The starting design is a nanobody (VHH) that sits against a patch of strands and loops on dUTP diphosphatase from Anaerococcus, mostly through CDR2 and CDR3. All the structures and outcomes here are model predictions, and none has been measured in an experiment.

The target, which may be one domain of the enzyme: MRYKAPYELVKKDGDQGWDIRSTKDRFLNKGQTVTFPTGLHIEFDEGTGALVVPRSGLSSKGILCHLGLVDSSYRGEIGVNLTNLGDKPYKVHEGDRIGQLVFFDEKKVSLEKVEEISNDTERGSSGFGSSGR

The starting binder: DVQLVESGGGLVQPGGSLRLSCAASGFKFNPDVMSWFRQAPGKEREFIGAIDLVNGGPYYADSEKGRFTISRDNSKNTLYLQMNSLRPEDTAVYYCAATNSNWFTEDRRYDYWGQGTLVTVSS

CDR3 lies along the target stretch from Lys88 to His93. Binder Asn102 hydrogen-bonds to the backbone of target Lys91, Trp103 rests against target Lys61, Lys88, Pro89 and Tyr90, and Phe104 lies between that stretch and target Phe27. CDR2 covers target Asp25, Phe27 and Asn29, and its Asp52 forms a salt bridge with target Lys91. Binder Asp32 in CDR1 reaches target His93, while framework Asp62 pairs with target Lys30. Each variant is built on and compared with the best design so far, which I'll call the reference.

N102Y is predicted to be a large regression from the reference. Binder Asn102 leans on target Tyr90 and hydrogen-bonds to Asp96 and the Lys91 backbone, whereas the tyrosine variant cannot be placed on the target with confidence. A short amide can donate and accept hydrogen bonds close to the main chain, and a bulky ring probably cannot reproduce that geometry.

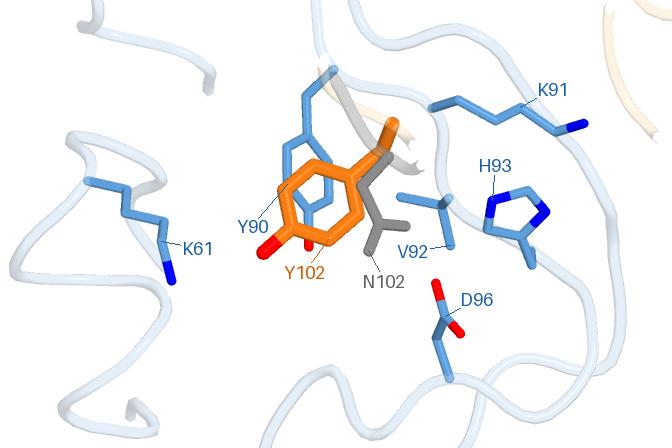
N102Y is overlaid on the earlier pose, with the old side chain in gray, the new one in orange, and target residues including Tyr90, Lys91 and Asp96 in blue. Throughout, dashed lines are the polar contacts of just the one model drawn; some don't hold up in repeat predictions, and the text doesn't count them.

For D52Q, N55Y and N102I together, the computed binding outcome is a heavy loss. These remove the charge that pairs with target Lys91, the amide that bonds to the target Asp25 backbone, and the polar side chain at binder position 102. No reliable pose emerges, and any of the three could be responsible.

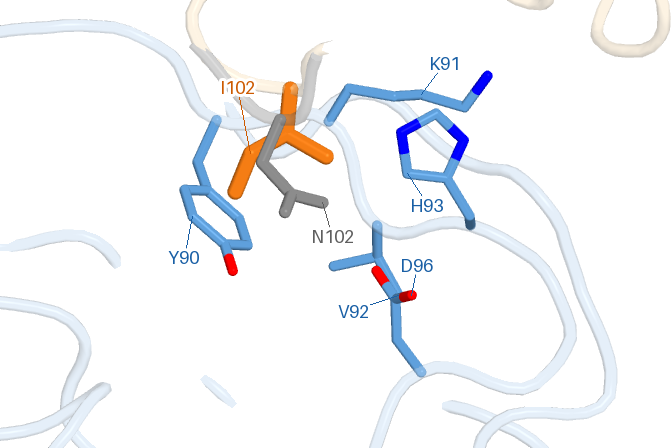
N102I is superimposed on the earlier pose beside target Tyr90, Lys91, His93 and Asp96.

F104M is expected to underperform the reference by a wide margin. The binder's Phe104 ring touches target Phe27, Pro89, Tyr90 and Lys91, bridging two separate segments of the chain. With methionine, the model finds no convincing binding mode. Methionine is hydrophobic but flexible and has no flat face, so shape seems to matter here.

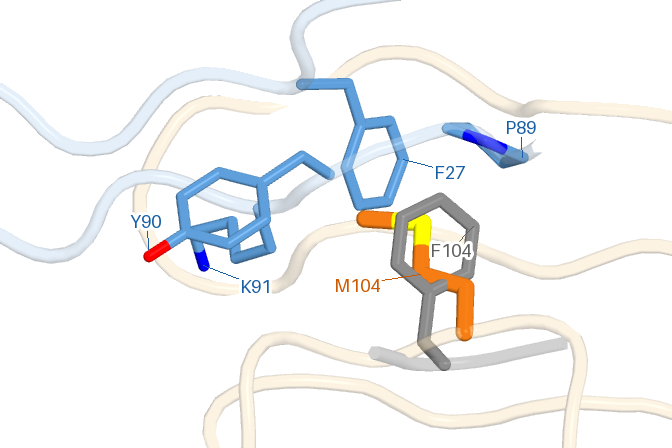
F104M is shown on the earlier pose among target Phe27, Pro89, Tyr90 and Lys91.

Combining G57D, Y59L and N102G gives a steep predicted regression. In the reference, binder Gly57 only grazes target Phe27, while Tyr59 lies against target Phe27, Asn29 and Pro89. The variant's pose is too uncertain to read new contacts from. Losing the Asn102 side chain and loosening CDR3 with a glycine is a plausible cause, though the CDR2 substitutions may contribute.

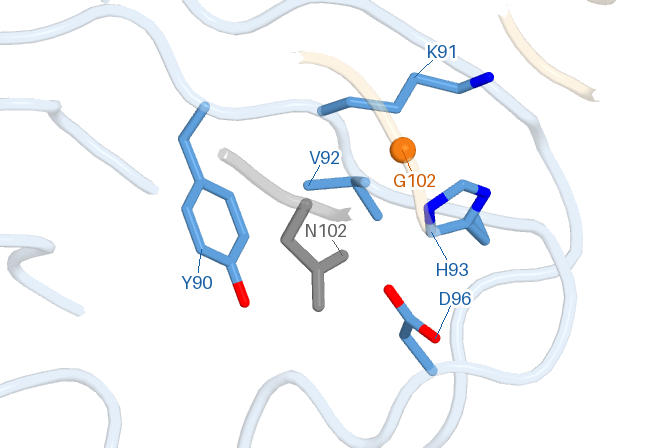
N102G is laid onto the earlier pose near target Tyr90, Lys91, His93 and Asp96.

With G57E, the modelled outcome is a gain over the reference. Where glycine hardly reaches target Phe27, the glutamate lies against it and hydrogen-bonds to its backbone. The benefit may come from having a side chain there at all, with methylene groups to cover the aromatic residue. G57E is carried forward.

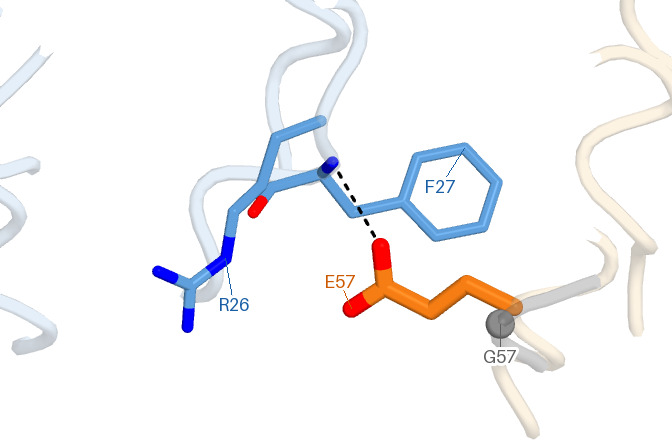
G57E is shown with target Arg26 and Phe27.

F104L is predicted to fall far short of the new reference. The ring's contacts with target Phe27, Pro89, Tyr90 and Lys91 give way to a complex with no dependable pose. Branched leucine does not stand in for phenylalanine any more than methionine does, which strengthens the inference that this site wants a broad aromatic surface.

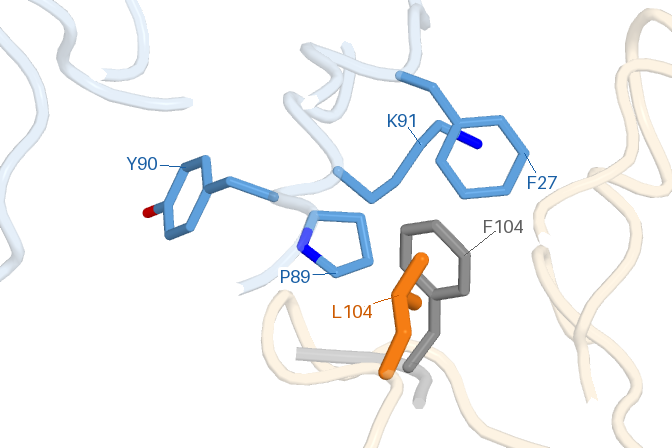
F104L is shown with target Phe27, Pro89, Tyr90 and Lys91.

The set N55H, N102Y and W103L is a major regression in the model. It replaces the binder amide that bonds to the target Asp25 backbone, the amide that in this reference bonds to target Lys91, His93 and Asp96, and the indole beside target Lys61 and Lys88. The binder again has no trustworthy placement. N102Y was very damaging alone, so this says little about the other two.

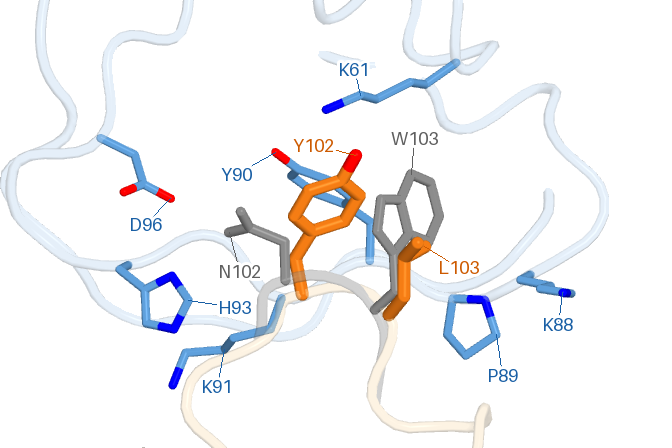
N102Y and W103L are overlaid on the earlier pose with target Lys61, Lys88, Tyr90, Lys91 and Asp96.

The predicted result of D32S is a gain in binding. Binder Asp32 has a salt bridge to target Lys91 and a hydrogen bond to His93, but it also sits close to the negative charge of target Asp25. Serine keeps the His93 bond and gives up both charge interactions. Relieving the repulsion apparently outweighs losing the salt bridge, perhaps because binder Asp52 also serves Lys91. Elsewhere, binder Arg108 comes near the like-charged target Lys88. D32S joins G57E in the reference.

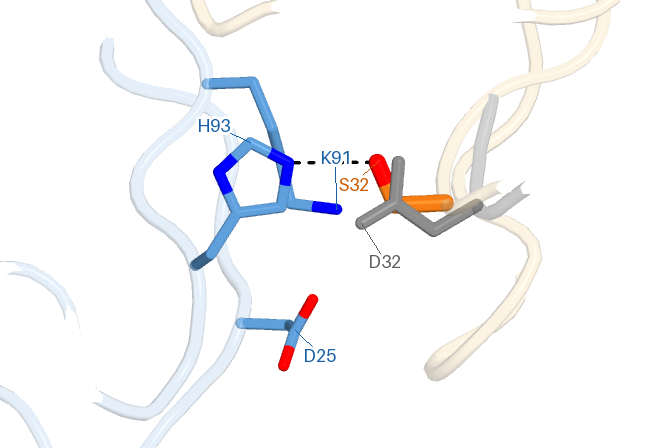
D32S is shown with target Asp25, Lys91 and His93.

P58T is computed to roughly match the reference and is not kept. Proline and threonine both just brush target Phe27, so this binder position seems to offer little to the interface. Binder Arg108 is no longer close to target Lys88, without evident benefit.

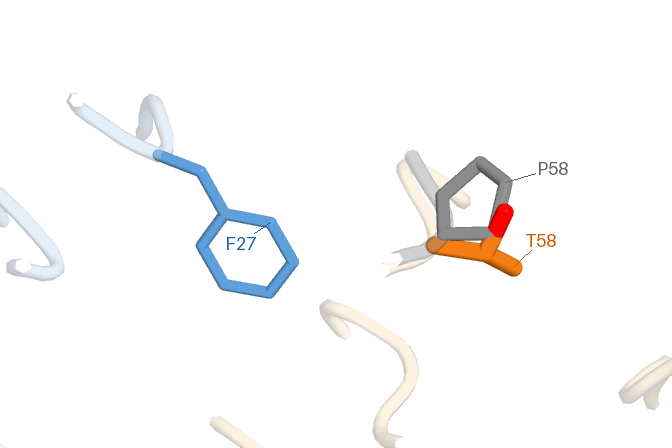
P58T is shown beside target Phe27.

P31V, N55T and W103Y together bring essentially no predicted change. Binder position 31 has no consistent target contact with either residue. Thr55 rests on target Asp25 instead of bonding to its backbone, and Tyr103 keeps target Lys61, Lys88 and Tyr90 while losing Pro89. Binder Arg109 also approaches target Lys88. Unless opposing effects cancel, neither the Asn55 hydrogen bond nor the full indole looks essential. The reference stays as it is.

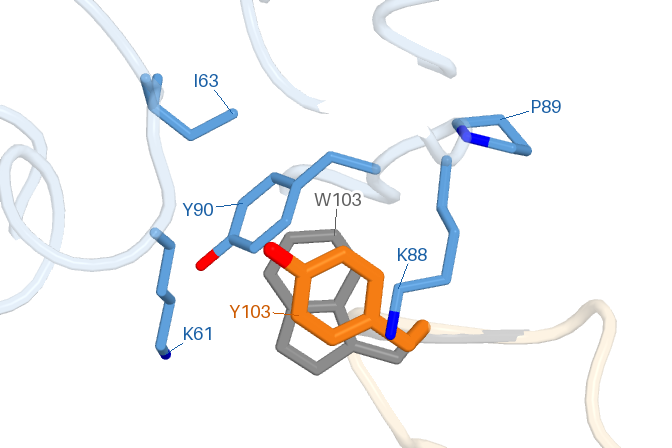
W103Y is shown with target Lys61, Ile63, Lys88, Pro89 and Tyr90.

For E57M, the expected binding outcome is a wash, so glutamate stays. Methionine still covers target Phe27 but cannot make the hydrogen bond to its backbone. That fits packing being the useful part of binder position 57. There may also be compensation, since binder Ser32 and Val33 pick up contacts with target Lys91, and binder Arg108 moves away from target Lys88.

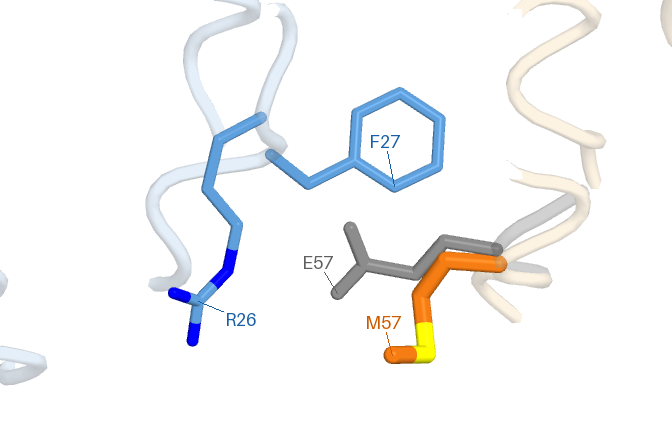
E57M is shown with target Arg26 and Phe27.

W103Y by itself is modelled as about level with the reference and is not adopted. The smaller ring loses target Pro89 but still lies against Lys61, Lys88 and Tyr90, and either aromatic can offer a face to the aliphatic stems of the lysines. Binder Asn102 gains a hydrogen bond to target Tyr90, while binder Arg109 again ends up near the positive charge of target Lys88.

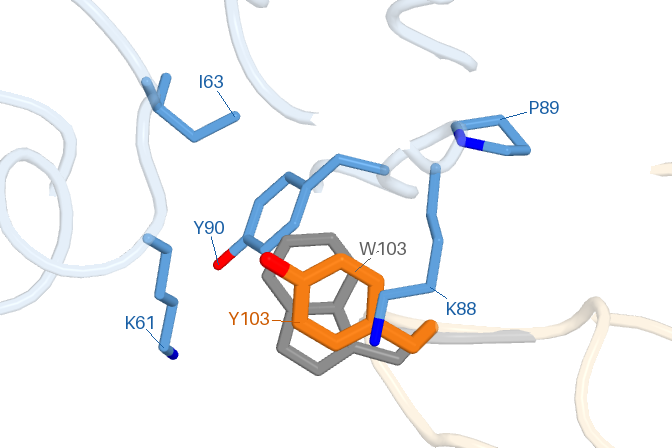
W103Y is shown among target Lys61, Ile63, Lys88, Pro89 and Tyr90.

F29S, W103Y and R109D together are a predicted improvement on the reference. Here Tyr103 retains all of tryptophan's partners, including target Pro89. Binder Val33 gains contact with target Lys91 and Asn102 bonds to target Tyr90, although binder Glu106 stops packing against target Lys88.

Binder positions 29 and 109 make no stable target contact before or after, so direct contacts do not fully explain the result. Swapping arginine for aspartate could suit this lysine-rich surface, especially as Arg109 approached Lys88 in both earlier Tyr103 variants. Nothing separates that effect from F29S, however, and all three substitutions are carried forward.

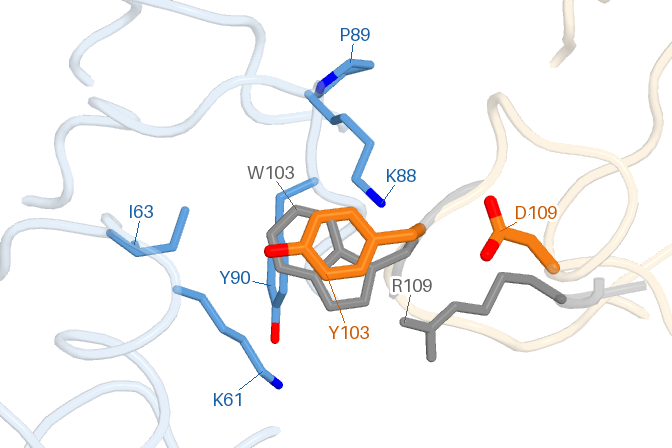
W103Y and R109D are shown with target Lys61, Ile63, Lys88, Pro89 and Tyr90.

With D52T, E57F and Y59H, the computed outcome is a large loss. Binder Thr52 still touches target Phe27 and Lys91 and escapes the repulsion from Asp25, but it forfeits the Lys91 salt bridge. Phe57 lies on target Phe27, as Glu57 does in this reference, and His59 trades packing on target Asn29 for a hydrogen bond. New hydrogen bonds from binder Ser32 to target Lys91 and from binder Ser101 to target His93 do not make up the difference. The lost salt bridge is a reasonable suspect, though it is not tested alone.

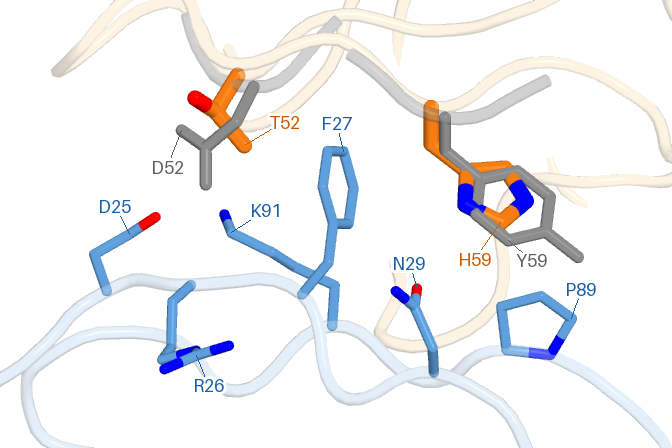
D52T and Y59H are shown with target Asp25, Phe27, Asn29, Pro89 and Lys91.

F104P is predicted to underperform the reference badly. Proline keeps contact with target Phe27 and Pro89 but does not reach Tyr90 or Lys91. Binder Asp52 also loses its packing on target Lys91, while Glu106 regains its packing on target Lys88. As with methionine and leucine, the likely problem is the missing aromatic ring, and proline may constrain the loop as well.

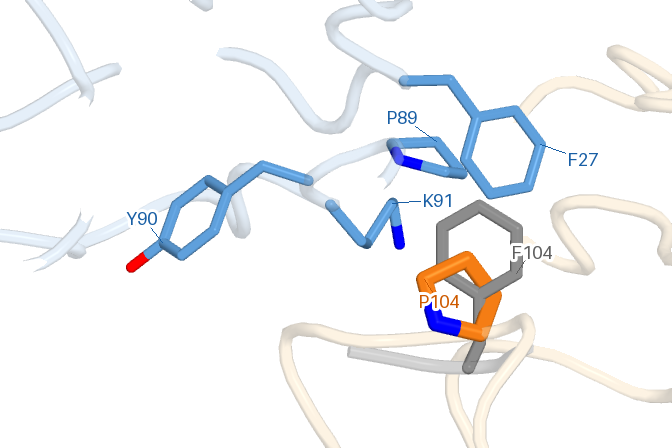
F104P is shown with target Phe27, Pro89, Tyr90 and Lys91.

S101A makes no appreciable change to modelled binding and is left out. Both serine and alanine only skim target Lys91 and His93, so the hydroxyl appears to do little despite sitting next to binder Asn102.

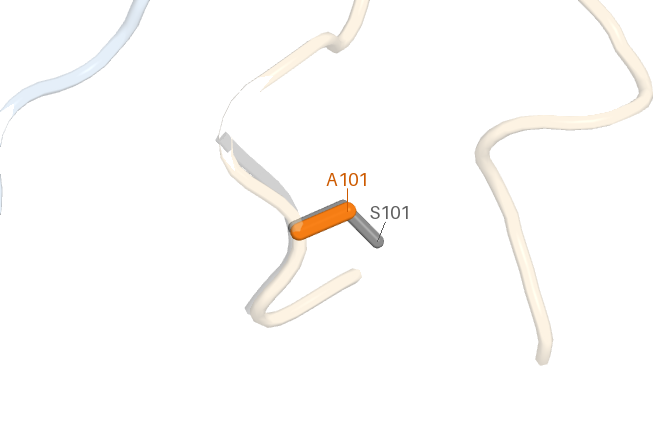
S101A is shown with no target residue near enough to draw.

For Y59H alone, the predicted outcome is a wash, and tyrosine stays. Histidine keeps a ring against target Phe27 and Pro89 and hydrogen-bonds to Asn29 where tyrosine packs against it. This suggests that the large loss with D52T, E57F and Y59H comes from one of the first two substitutions or from the combination.

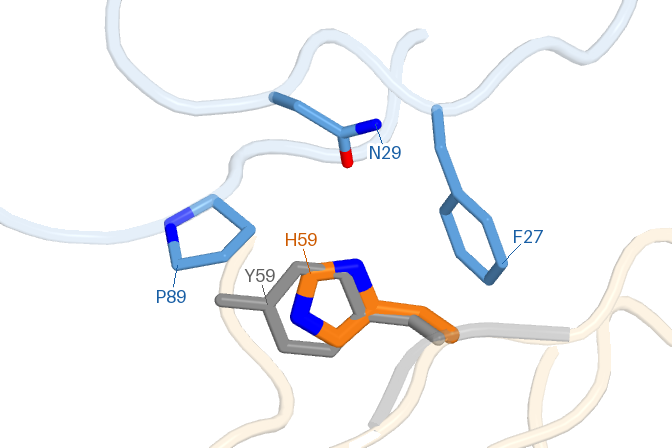
Y59H is shown with target Phe27, Asn29 and Pro89.

The best design overall carries F29S, D32S, G57E, W103Y and R109D. It is predicted to bind far better than the starting design, and its interface is modelled with confidence.

Its sequence: DVQLVESGGGLVQPGGSLRLSCAASGFKSNPSVMSWFRQAPGKEREFIGAIDLVNGEPYYADSEKGRFTISRDNSKNTLYLQMNSLRPEDTAVYYCAATNSNYFTEDRDYDYWGQGTLVTVSS

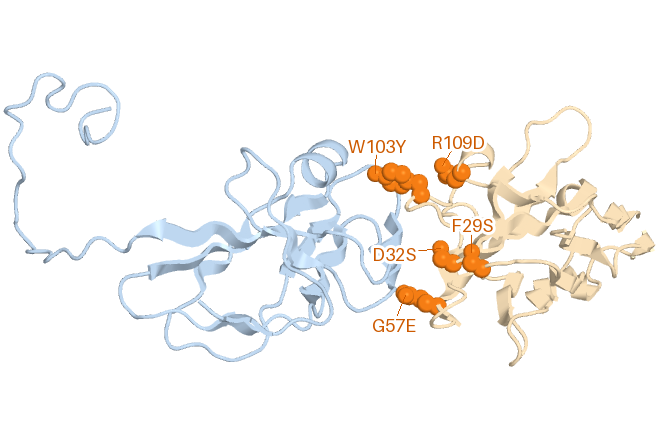
The whole final complex is shown with the target in pale blue, the binder in pale orange, and the side chains that differ from the start as orange spheres.

For a binder to this site, the predictions favor an interface built around binder positions 102 and 104. Position 104 wants phenylalanine, spanning target Phe27 and Pro89 through Lys91. Position 102 favors asparagine, which in the best design hydrogen-bonds to target Tyr90, Lys91, His93 and Asp96. Around them there is more freedom: tryptophan or tyrosine at 103 against the target lysines, tyrosine or histidine at 59, and a long side chain such as glutamate or methionine at 57 to cover target Phe27.

The predictions also favor placing charge case by case. Neutral serine is preferred at binder position 32, near target Asp25, while Asp52 is probably worth keeping for its salt bridge to target Lys91. Less positive charge near target Lys88 may help, though that rests on a combined variant. Conservative or small changes at binder positions 58 and 101 offer little. The main things to avoid are non-aromatic residues at 104 and replacing Asn102, since every variant that does either is predicted to bind far worse.